# Mutations in a nanobody designed against RepC

## The starting design

The starting design is a 126-residue nanobody (VHH) modelled against the Rhizobium replication initiation protein RepC, whose sequence here may represent a single domain. All structures and effects below are predictions, and none rests on measured binding.

Target sequence: MPDDDIVNVSLPLLRSALVHLSQMVPEVFDHWAVFRSSGGLLCRLCYVNPQVYQEAVEVLGQDLAIVALALTAERNADGSVLNPGGYLRELINRRRQGTLRLSRSLFGMASSIRKVH

Starting nanobody: QVQLVESGGGPVEAGGSLRLSCAASGRTSSINRMAWFRQAPGKEREFLSVLNLVVDFTSIADSVKGRFTMSRDPAKITVYLQMNGLKPEDTAVYYCAAASRSTTRGSISPDAYDDWGQGTQVTVSS

Backbone model:
């Protein structure tokens, strides 16, 4: 169930998994309302065409779309994704196929980085 | 190393407006965030607004959204808090705070800020 993916995504998880964004723009993770409204900023930071993000919103819904965009921006910032628009389109495609698991990706990122806190 | 001086407080009638200013001096080149907080008697400091100077992003607390607006002077490190539709419950000491680029603790907690002004009193009469 694609919507079950968002239930397990918390602001603390996002801060832990998305370390480059947390360093650069910690404000976006202060509250879900702020995070939901940060699409324009995040598109600008990772050079994603806003039209691709609007497609993400249509396919994934607002909450999953902003999480997908934040993941895209993080991976662009850490150098692992060189084509962020393409990466976001792939996440949209995985949603259409019922194989998108953003929360698992985020937990994996938080666990592999798992900072000595 | 950074000094923050608030101004613009004072008494005001309910429904009125005030504009607070915060001027930064000293080692201001390291400042990447400036914020407004307030503290009413007997309460903890309440986050109001933050401006991320590096990416030009502003966030404002839901409790004052639509009434308060944060802005900056592009020529110097000075931030403002425009307060409209003031209510008696807005009575508090208003603080300006600043943080360096290195923090990842978010922007709502007072602990995220390294430097603080002494505050300016706002008193809203009914």
């Amino acid at each position: 169930m694609p919507d079950d993916d968002i239930v397990n995504v918390s602001l603390p998880l996002l801060r832990s998994a998305l370390v480059h964004l947390s360093q650069m723009v910690p404000e976006v993770f202060d509250h879900w309302a702020v995070f939901r409204s940060s699409g324009g900023l995040l598109c600008r930071l990772c050079y994603v065409n806003p039209q691709v993000y609007q497609e993400a919103v249509e396919v994934l819904g607002q909450d999953l779309a902003i999480v997908a965009l934040a993941l895209t921006a993080e991976r662009n910032a850490d150098g692992s994704v060189l084509n962020p628009g393409g990466y976001l389109r792939e996440l949209i495609n995985r949603r259409r196929q019922g194989t998108l698991r953003l929360s698992r990706s985020l937990f994996g990122m938080a666990s592999s980085i798992r900072k000595v806190h | 190393q950074v000094q923050l001086v608030e101004s613009g407080g004072g008494p005001v009638e309910a429904g009125g407006s005030l504009r607070l200013s915060c001027a930064a001096s000293g080692r201001t080149s390291s400042i990447n965030r400036m914020a407004w907080f307030r503290q009413a008697p007997g309460k903890e400091r309440e986050f109001l607004s933050v401006l991320n100077l590096v990416v030009d992003f502003t966030s404002i607390a839901d409790s004052v959204k639509g009434r308060f607006t944060m802005s900056r002077d592009p020529a110097k490190i000075t931030v403002y808090l425009q307060m409209n539709g003031l209510k008696p419950e807005d009575t508090a000491v208003y603080y300006c705070a600043a943080a360096s680029r290195s923090t990842t603790r978010g922007s709502i907690s007072p602990d995220a800020y390294d430097d603080w002004g002494q505050g300016t009193q706002v008193t809203v009469s009914s």

Numbering is sequential along each chain and follows no antibody scheme. Target residues are marked as such, and all others belong to the binder.

The nanobody sits on a largely helical surface, with several residues gathered around target Glu27. Arg33 in CDR1 forms a salt bridge with it and rests against target Pro26. In CDR2, Val50 lies against the same glutamate, while Asn52 hydrogen-bonds to it and to the backbone of target Met24. Val55 and Phe57 cover a hydrophobic patch made of target Val25, Val34 and Leu41. From CDR3, Ser107 and Ile108 meet target Asp30.

Each design is built from, and compared with, the best sequence so far, called the parent sequence.

## Design 1: V55A, S59F and S107G

In CDR2, Val55 lies against target Val25 and Leu41, and Ser59 grazes target Val34. In CDR3, Ser107 hydrogen-bonds to target Asp30 through both backbone and side chain. With V55A, S59F and S107G together, predicted affinity falls, and the parent sequence stays. The variant has no reliable pose. Lost hydrophobic contact at 55 or crowding at 59 could contribute, but this design cannot separate the mutations.

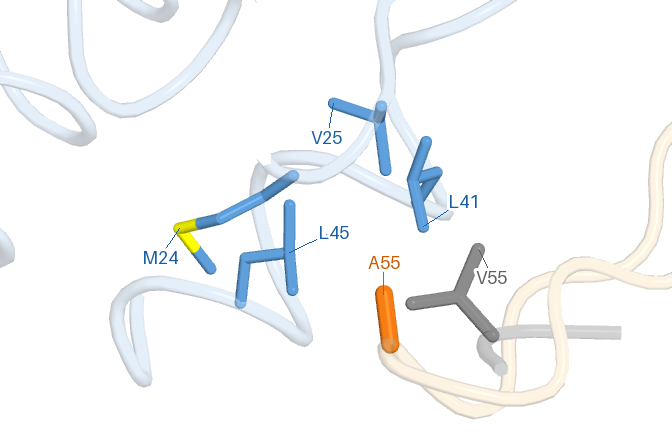
V55A beside target Met24, Val25, Leu41 and Leu45, with the old side chain in gray, the new one in orange and target residues in blue. The close-ups each come from a single predicted structure, whose polar contacts are dashed; the discussion ignores those that don't recur across predictions.

## Design 2: S107G

Here S107G is made alone, removing the hydroxyl that bonds to target Asp30. For predicted binding the mutation is beneficial, and it enters the parent sequence. Gly107 keeps the backbone hydrogen bond, and Phe57 gains contact with target Val25. Glycine may let the loop settle more comfortably against the aspartate. The result also suggests that the loss in design 1 came from one or both CDR2 mutations.

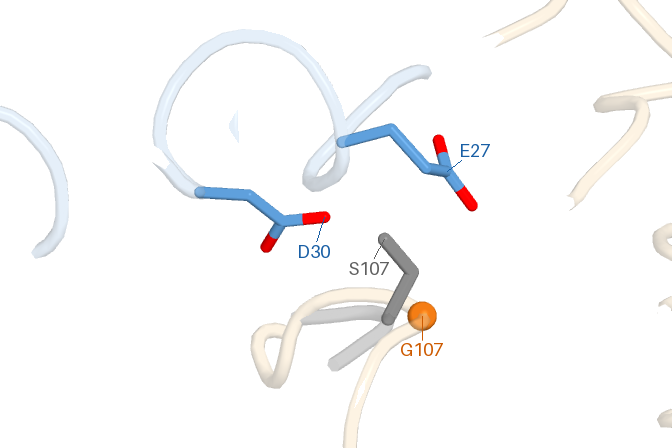
S107G beside target Glu27 and Asp30.

## Design 3: G106P

Gly106 in CDR3 only brushes target Arg15, Pro26 and Asp30. Consider G106P, which is predicted to worsen binding greatly and is discarded. No dependable pose emerges. Proline adds bulk and restricts the backbone, so the loop may need the space or flexibility that glycine allows.

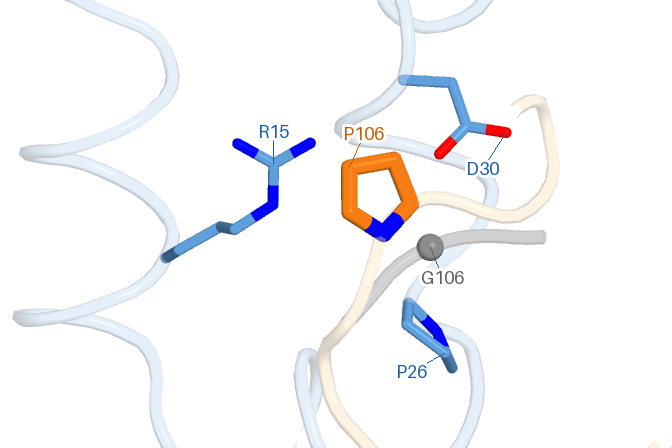
G106P beside target Arg15, Pro26 and Asp30.

## Design 4: P110L

Pro110, further along CDR3, has no stable contact with the target. Where P110L is made, computed affinity climbs, and the mutation is kept. Leu110 also stays clear of the target. Elsewhere, Arg33 gains a hydrogen bond to the backbone of target Met24, while Ile108 loses a contact with target His31. The benefit is probably indirect, perhaps through a change in loop shape.

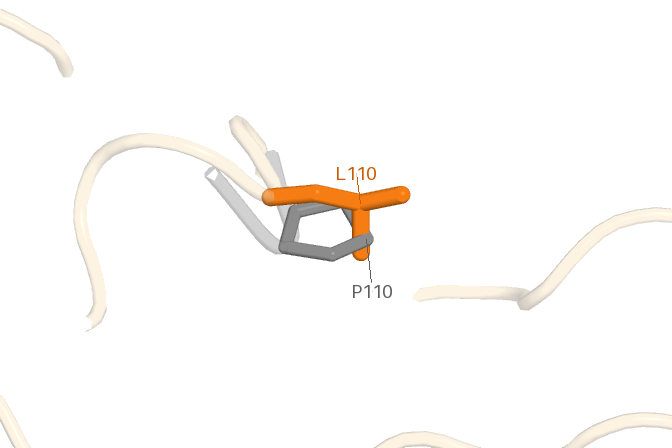
P110L, with no target residue near enough to be drawn.

## Design 5: G106R

Gly106 still sits lightly against target Arg15, Pro26 and Asp30. Placing a long, positively charged side chain there, G106R, sharply weakens predicted binding, and glycine is retained. The model cannot place this variant with confidence. Arginine might in principle pair with the aspartate, but its failure alongside proline suggests that the site has little tolerance for a side chain.

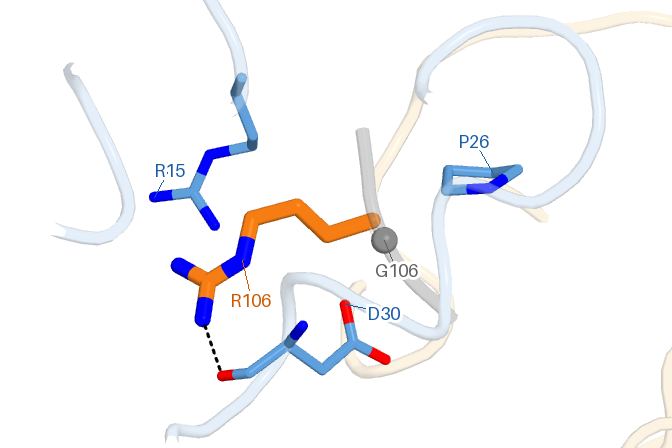
G106R beside target Arg15, Pro26 and Asp30.

## Design 6: R105K

Arg105 in CDR3 makes only glancing contact with target Arg15 and Pro26. Judged against the parent sequence, the R105K variant has a firmer predicted hold and takes its place. Lys105 keeps the positive charge and the same faint contacts, which leave the gain unexplained.

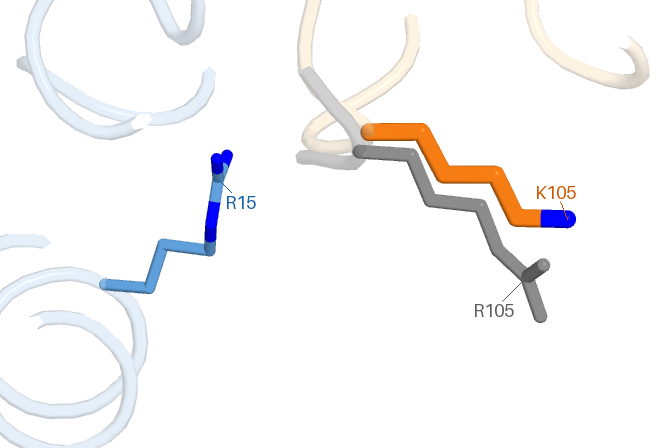
R105K beside target Arg15.

## Design 7: S59A

Ser59 in CDR2 lies just within reach of target Val34. Through S59A the binder loses a hydroxyl, and its predicted affinity falls, so serine stays. Ala59 makes fuller contact with the valine, and Phe57 now reaches target Ser38. These contacts do not account for the loss, and they show that added packing need not improve a prediction.

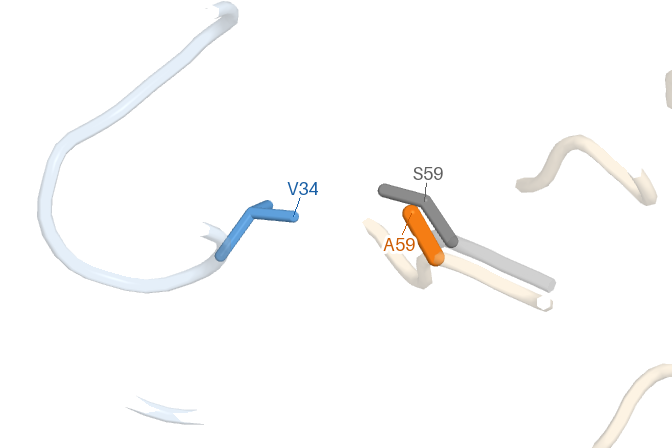
S59A beside target Val34.

## Design 8: I108F

Ile108 in CDR3 rests against target Asp30. For predicted binding, I108F is very harmful and is not kept. Phe108 still contacts the aspartate but gains no new partner. A flat, rigid ring may fit this site less well than a branched aliphatic chain.

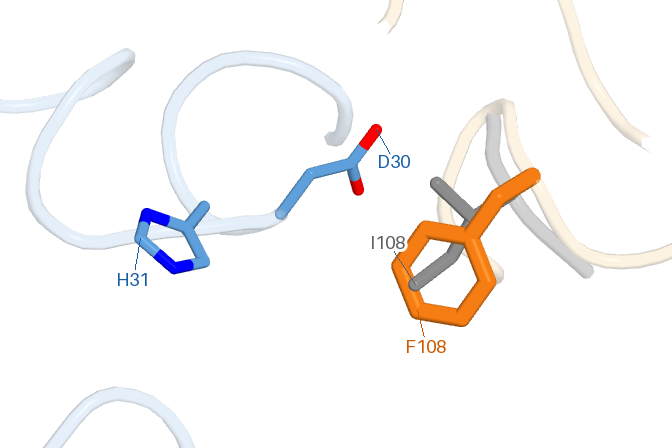
I108F beside target Asp30 and His31.

## Design 9: V54Q, K105R and A112T

Val54 in CDR2 and Ala112 in CDR3 have no lasting target contact, and Lys105 skims target Arg15 and Pro26. Consider V54Q, K105R and A112T, which together improve predicted binding and are all carried forward. Gln54 lightly touches target Met24, Arg105 adds a faint contact with target Asp30, and Thr112 remains away from the target. No single mutation can be credited. The return of arginine also cautions against reading design 6 as a general preference for lysine.

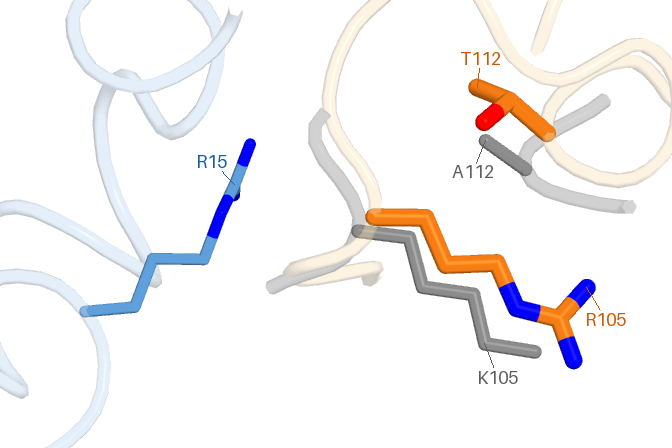
K105R and A112T, shown with target Arg15.

## Design 10: I108T

In the current parent sequence, Ile108 lies against both Asp30 and His31 of the target. Where I108T is made, predicted affinity drops steeply, and isoleucine is retained. Thr108 keeps only the aspartate contact. CDR2 contacts also change: Val50 leaves target Glu27 and Val55 leaves target Leu41, while Phe57 meets target Ser38 and Ser59 hydrogen-bonds to target Asp30. The smaller, more polar side chain may underfill the site and let the binder shift.

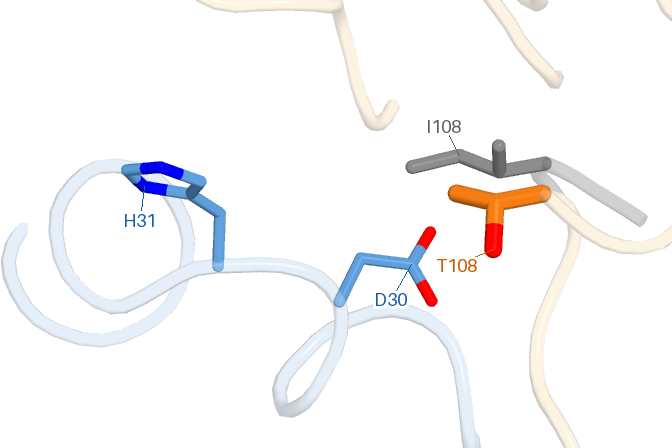
I108T beside target Asp30 and His31.

## Design 11: F57E

Phe57 in CDR2 spreads across target Val25, Glu27, Val28, Val34 and Leu41. Exchanging this ring for a carboxylate, F57E, greatly weakens predicted binding and is rejected. Glu57 forms a salt bridge with target Arg44 but keeps only target Leu41 of its former partners, and Asn52 no longer packs against target Glu27. The salt bridge apparently cannot repay the loss of hydrophobic coverage, and a negative charge near the target glutamate may add to the cost.

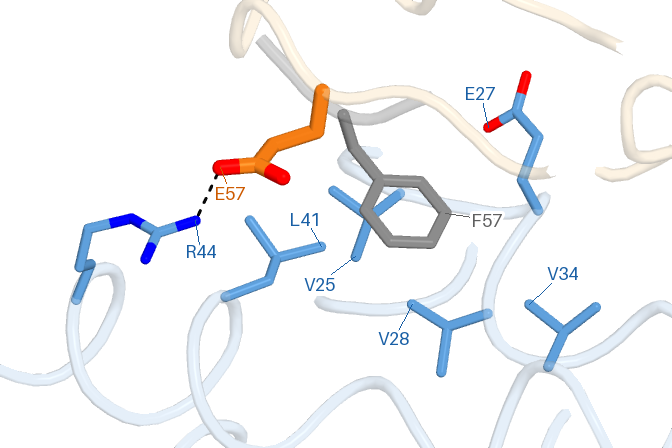
F57E beside target Val25, Glu27, Val28, Val34, Leu41 and Arg44.

## Design 12: I108V

I108V shortens the side chain that spans target Asp30 and His31 by one carbon. Against the parent sequence, this variant's predicted hold is looser, and it is set aside. Val108 loses the histidine contact. As with threonine, Phe57 reaches target Ser38 and Ser59 bonds to target Asp30. The penalty is smaller than for the similarly sized threonine, suggesting that both length and nonpolar character matter.

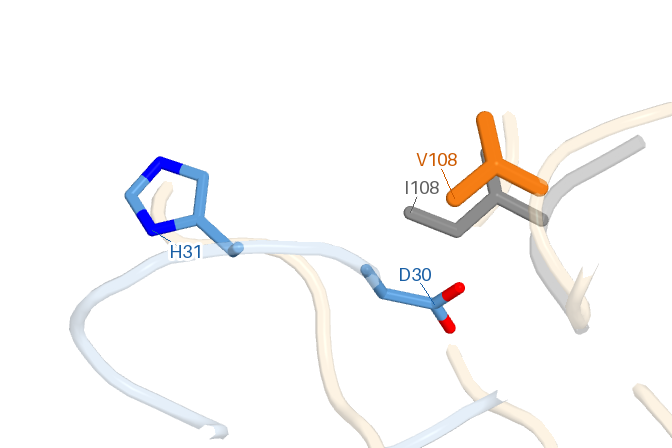
I108V beside target Asp30 and His31.

## Design 13: Q54G

Gln54 in CDR2 has only a marginal contact with target Met24. Through Q54G the binder loses this side chain, and its predicted affinity holds about steady, so the parent sequence is unchanged. Gly54 makes no consistent target contact. The glutamine side chain therefore seems to contribute little.

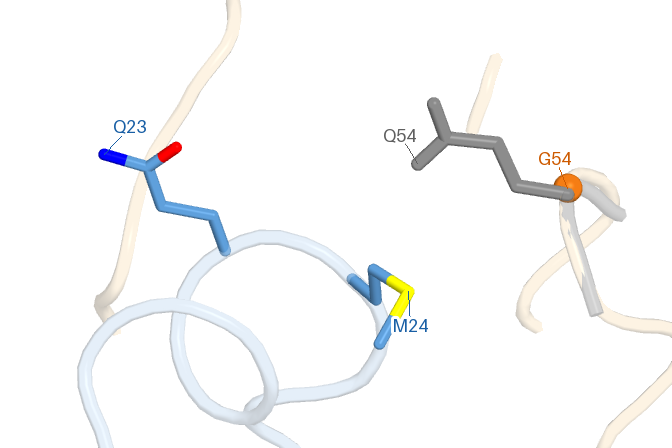
Q54G beside target Gln23 and Met24.

## Design 14: G107D

Gly107 hydrogen-bonds to target Asp30 through its backbone. For predicted binding, G107D is severely harmful and is dropped. The variant cannot be positioned reliably. Aspartate would bring bulk where glycine is already favored over serine, along with a negative charge near target Glu27 and Asp30, so crowding and repulsion are both plausible.

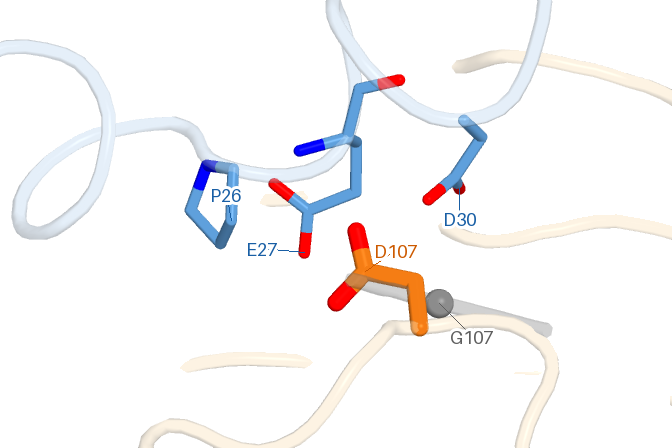
G107D laid onto the parent sequence's pose, beside target Pro26, Glu27 and Asp30.

## Design 15: I108Y

Ile108 again starts in contact with target Asp30 and His31. Consider I108Y, which worsens predicted binding and is not adopted. Tyr108 touches only the aspartate. With both larger and smaller replacements faring worse, the site appears to suit the shape of isoleucine. The contacts do not explain why tyrosine costs less than phenylalanine did in an earlier parent sequence.

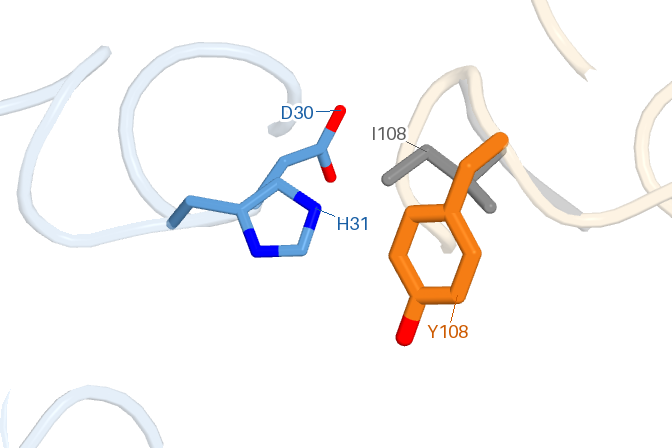
I108Y beside target Asp30 and His31.

## Design 16: G107A

G107A adds a methyl group to the residue whose backbone bonds to target Asp30. Where this mutation is made, computed affinity slips, and glycine stays. Ala107 preserves the hydrogen bond, so that bond cannot explain the difference. Serine, alanine and aspartate all fare worse than glycine, consistent with a tight space or a backbone conformation that disfavors side chains.

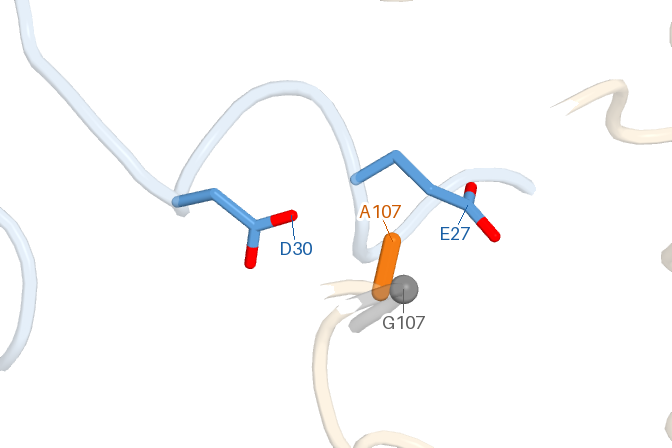
G107A beside target Glu27 and Asp30.

## Design 17: G106S

Gly106 now lies lightly against target Arg15, Pro26, Glu27 and Asp30. Introducing a small polar side chain, G106S, strongly weakens predicted binding and is not carried forward. Ser106 does form a hydrogen bond with target Asp30. Since serine, proline and arginine all incur large losses, the likely requirement is glycine's compactness or backbone freedom, which the new bond cannot replace.

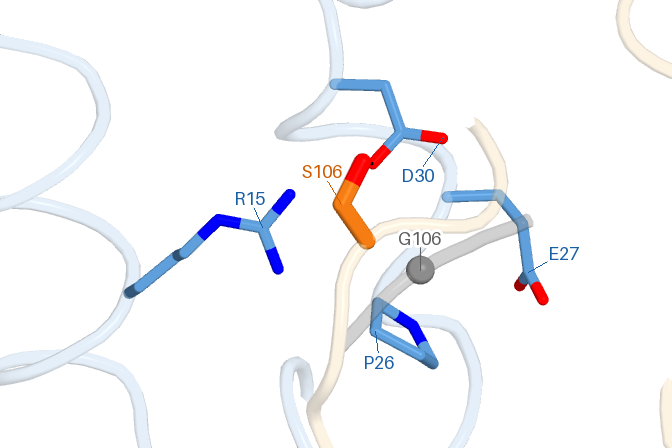
G106S beside target Arg15, Pro26, Glu27 and Asp30.

## Design 18: V50Y

Val50 in CDR2 rests against target Glu27. Judged against the parent sequence, the V50Y variant has a far looser predicted hold, and valine is retained. No trustworthy pose is found. The large ring may crowd the place where Arg33 and Asn52 receive the glutamate.

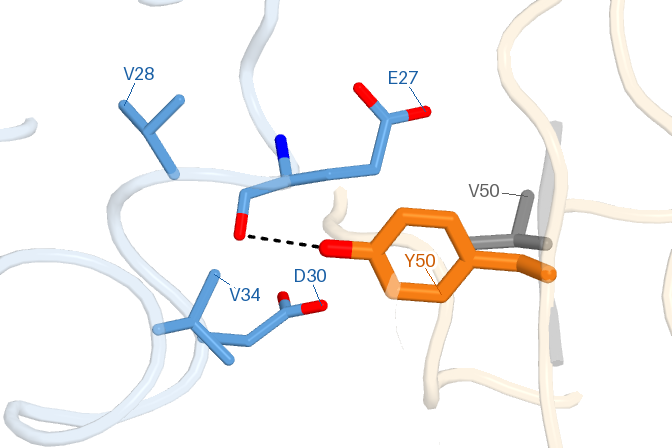
V50Y beside target Glu27, Val28, Asp30 and Val34.

## The final design

The best sequence overall is design 9, which differs from the start by V54Q, S107G, P110L and A112T, with position 105 back at arginine. Its predicted binding is far better than that of the starting design, and the modelled interface is of moderate confidence.

Final nanobody: QVQLVESGGGPVEAGGSLRLSCAASGRTSSINRMAWFRQAPGKEREFLSVLNLQVDFTSIADSVKGRFTMSRDPAKITVYLQMNGLKPEDTAVYYCAAASRSTTRGGISLDTYDDWGQGTQVTVSS

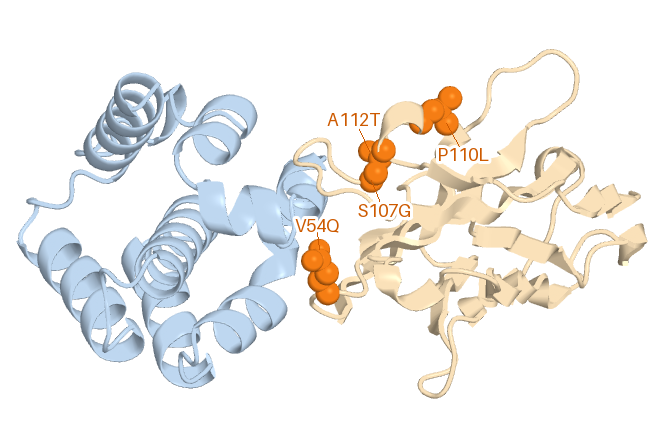
The whole final complex, with the target in pale blue, the binder in pale orange and side chains that differ from the start as orange spheres.

## What the predictions favor against RepC

The predictions favor a binder that surrounds target Glu27 with a positive charge (Arg33), a hydrogen-bonding amide (Asn52) and a compact nonpolar side chain (Val50). Arg33 and Asn52 also bond to the backbone of target Met24, although neither was mutated to test its contribution.

The hydrophobic patch is best served here by an aromatic Phe57 over target Val25, Val28, Val34 and Leu41. Beside it, Val55 covers target Val25, Leu41 and Leu45 and bonds through its backbone to target Arg44. Serine is preferred to alanine at 59.

In CDR3, the predictions favor glycine at 106 and 107, with the backbone of 107 bonded to target Asp30, and isoleucine at 108 against target Asp30 and His31. Thr104, also untested, extends the interface to target Arg15, Ser22 and Gln23. Peripheral positions such as 54, 105, 110 and 112 leave more room for variation.

The changes to avoid are side chains at 106 or 107, a bulky ring at 50, an acidic residue at 57, and shorter, polar or aromatic replacements at 108. In these models, a new hydrogen bond or salt bridge does not make up for a poorer fit.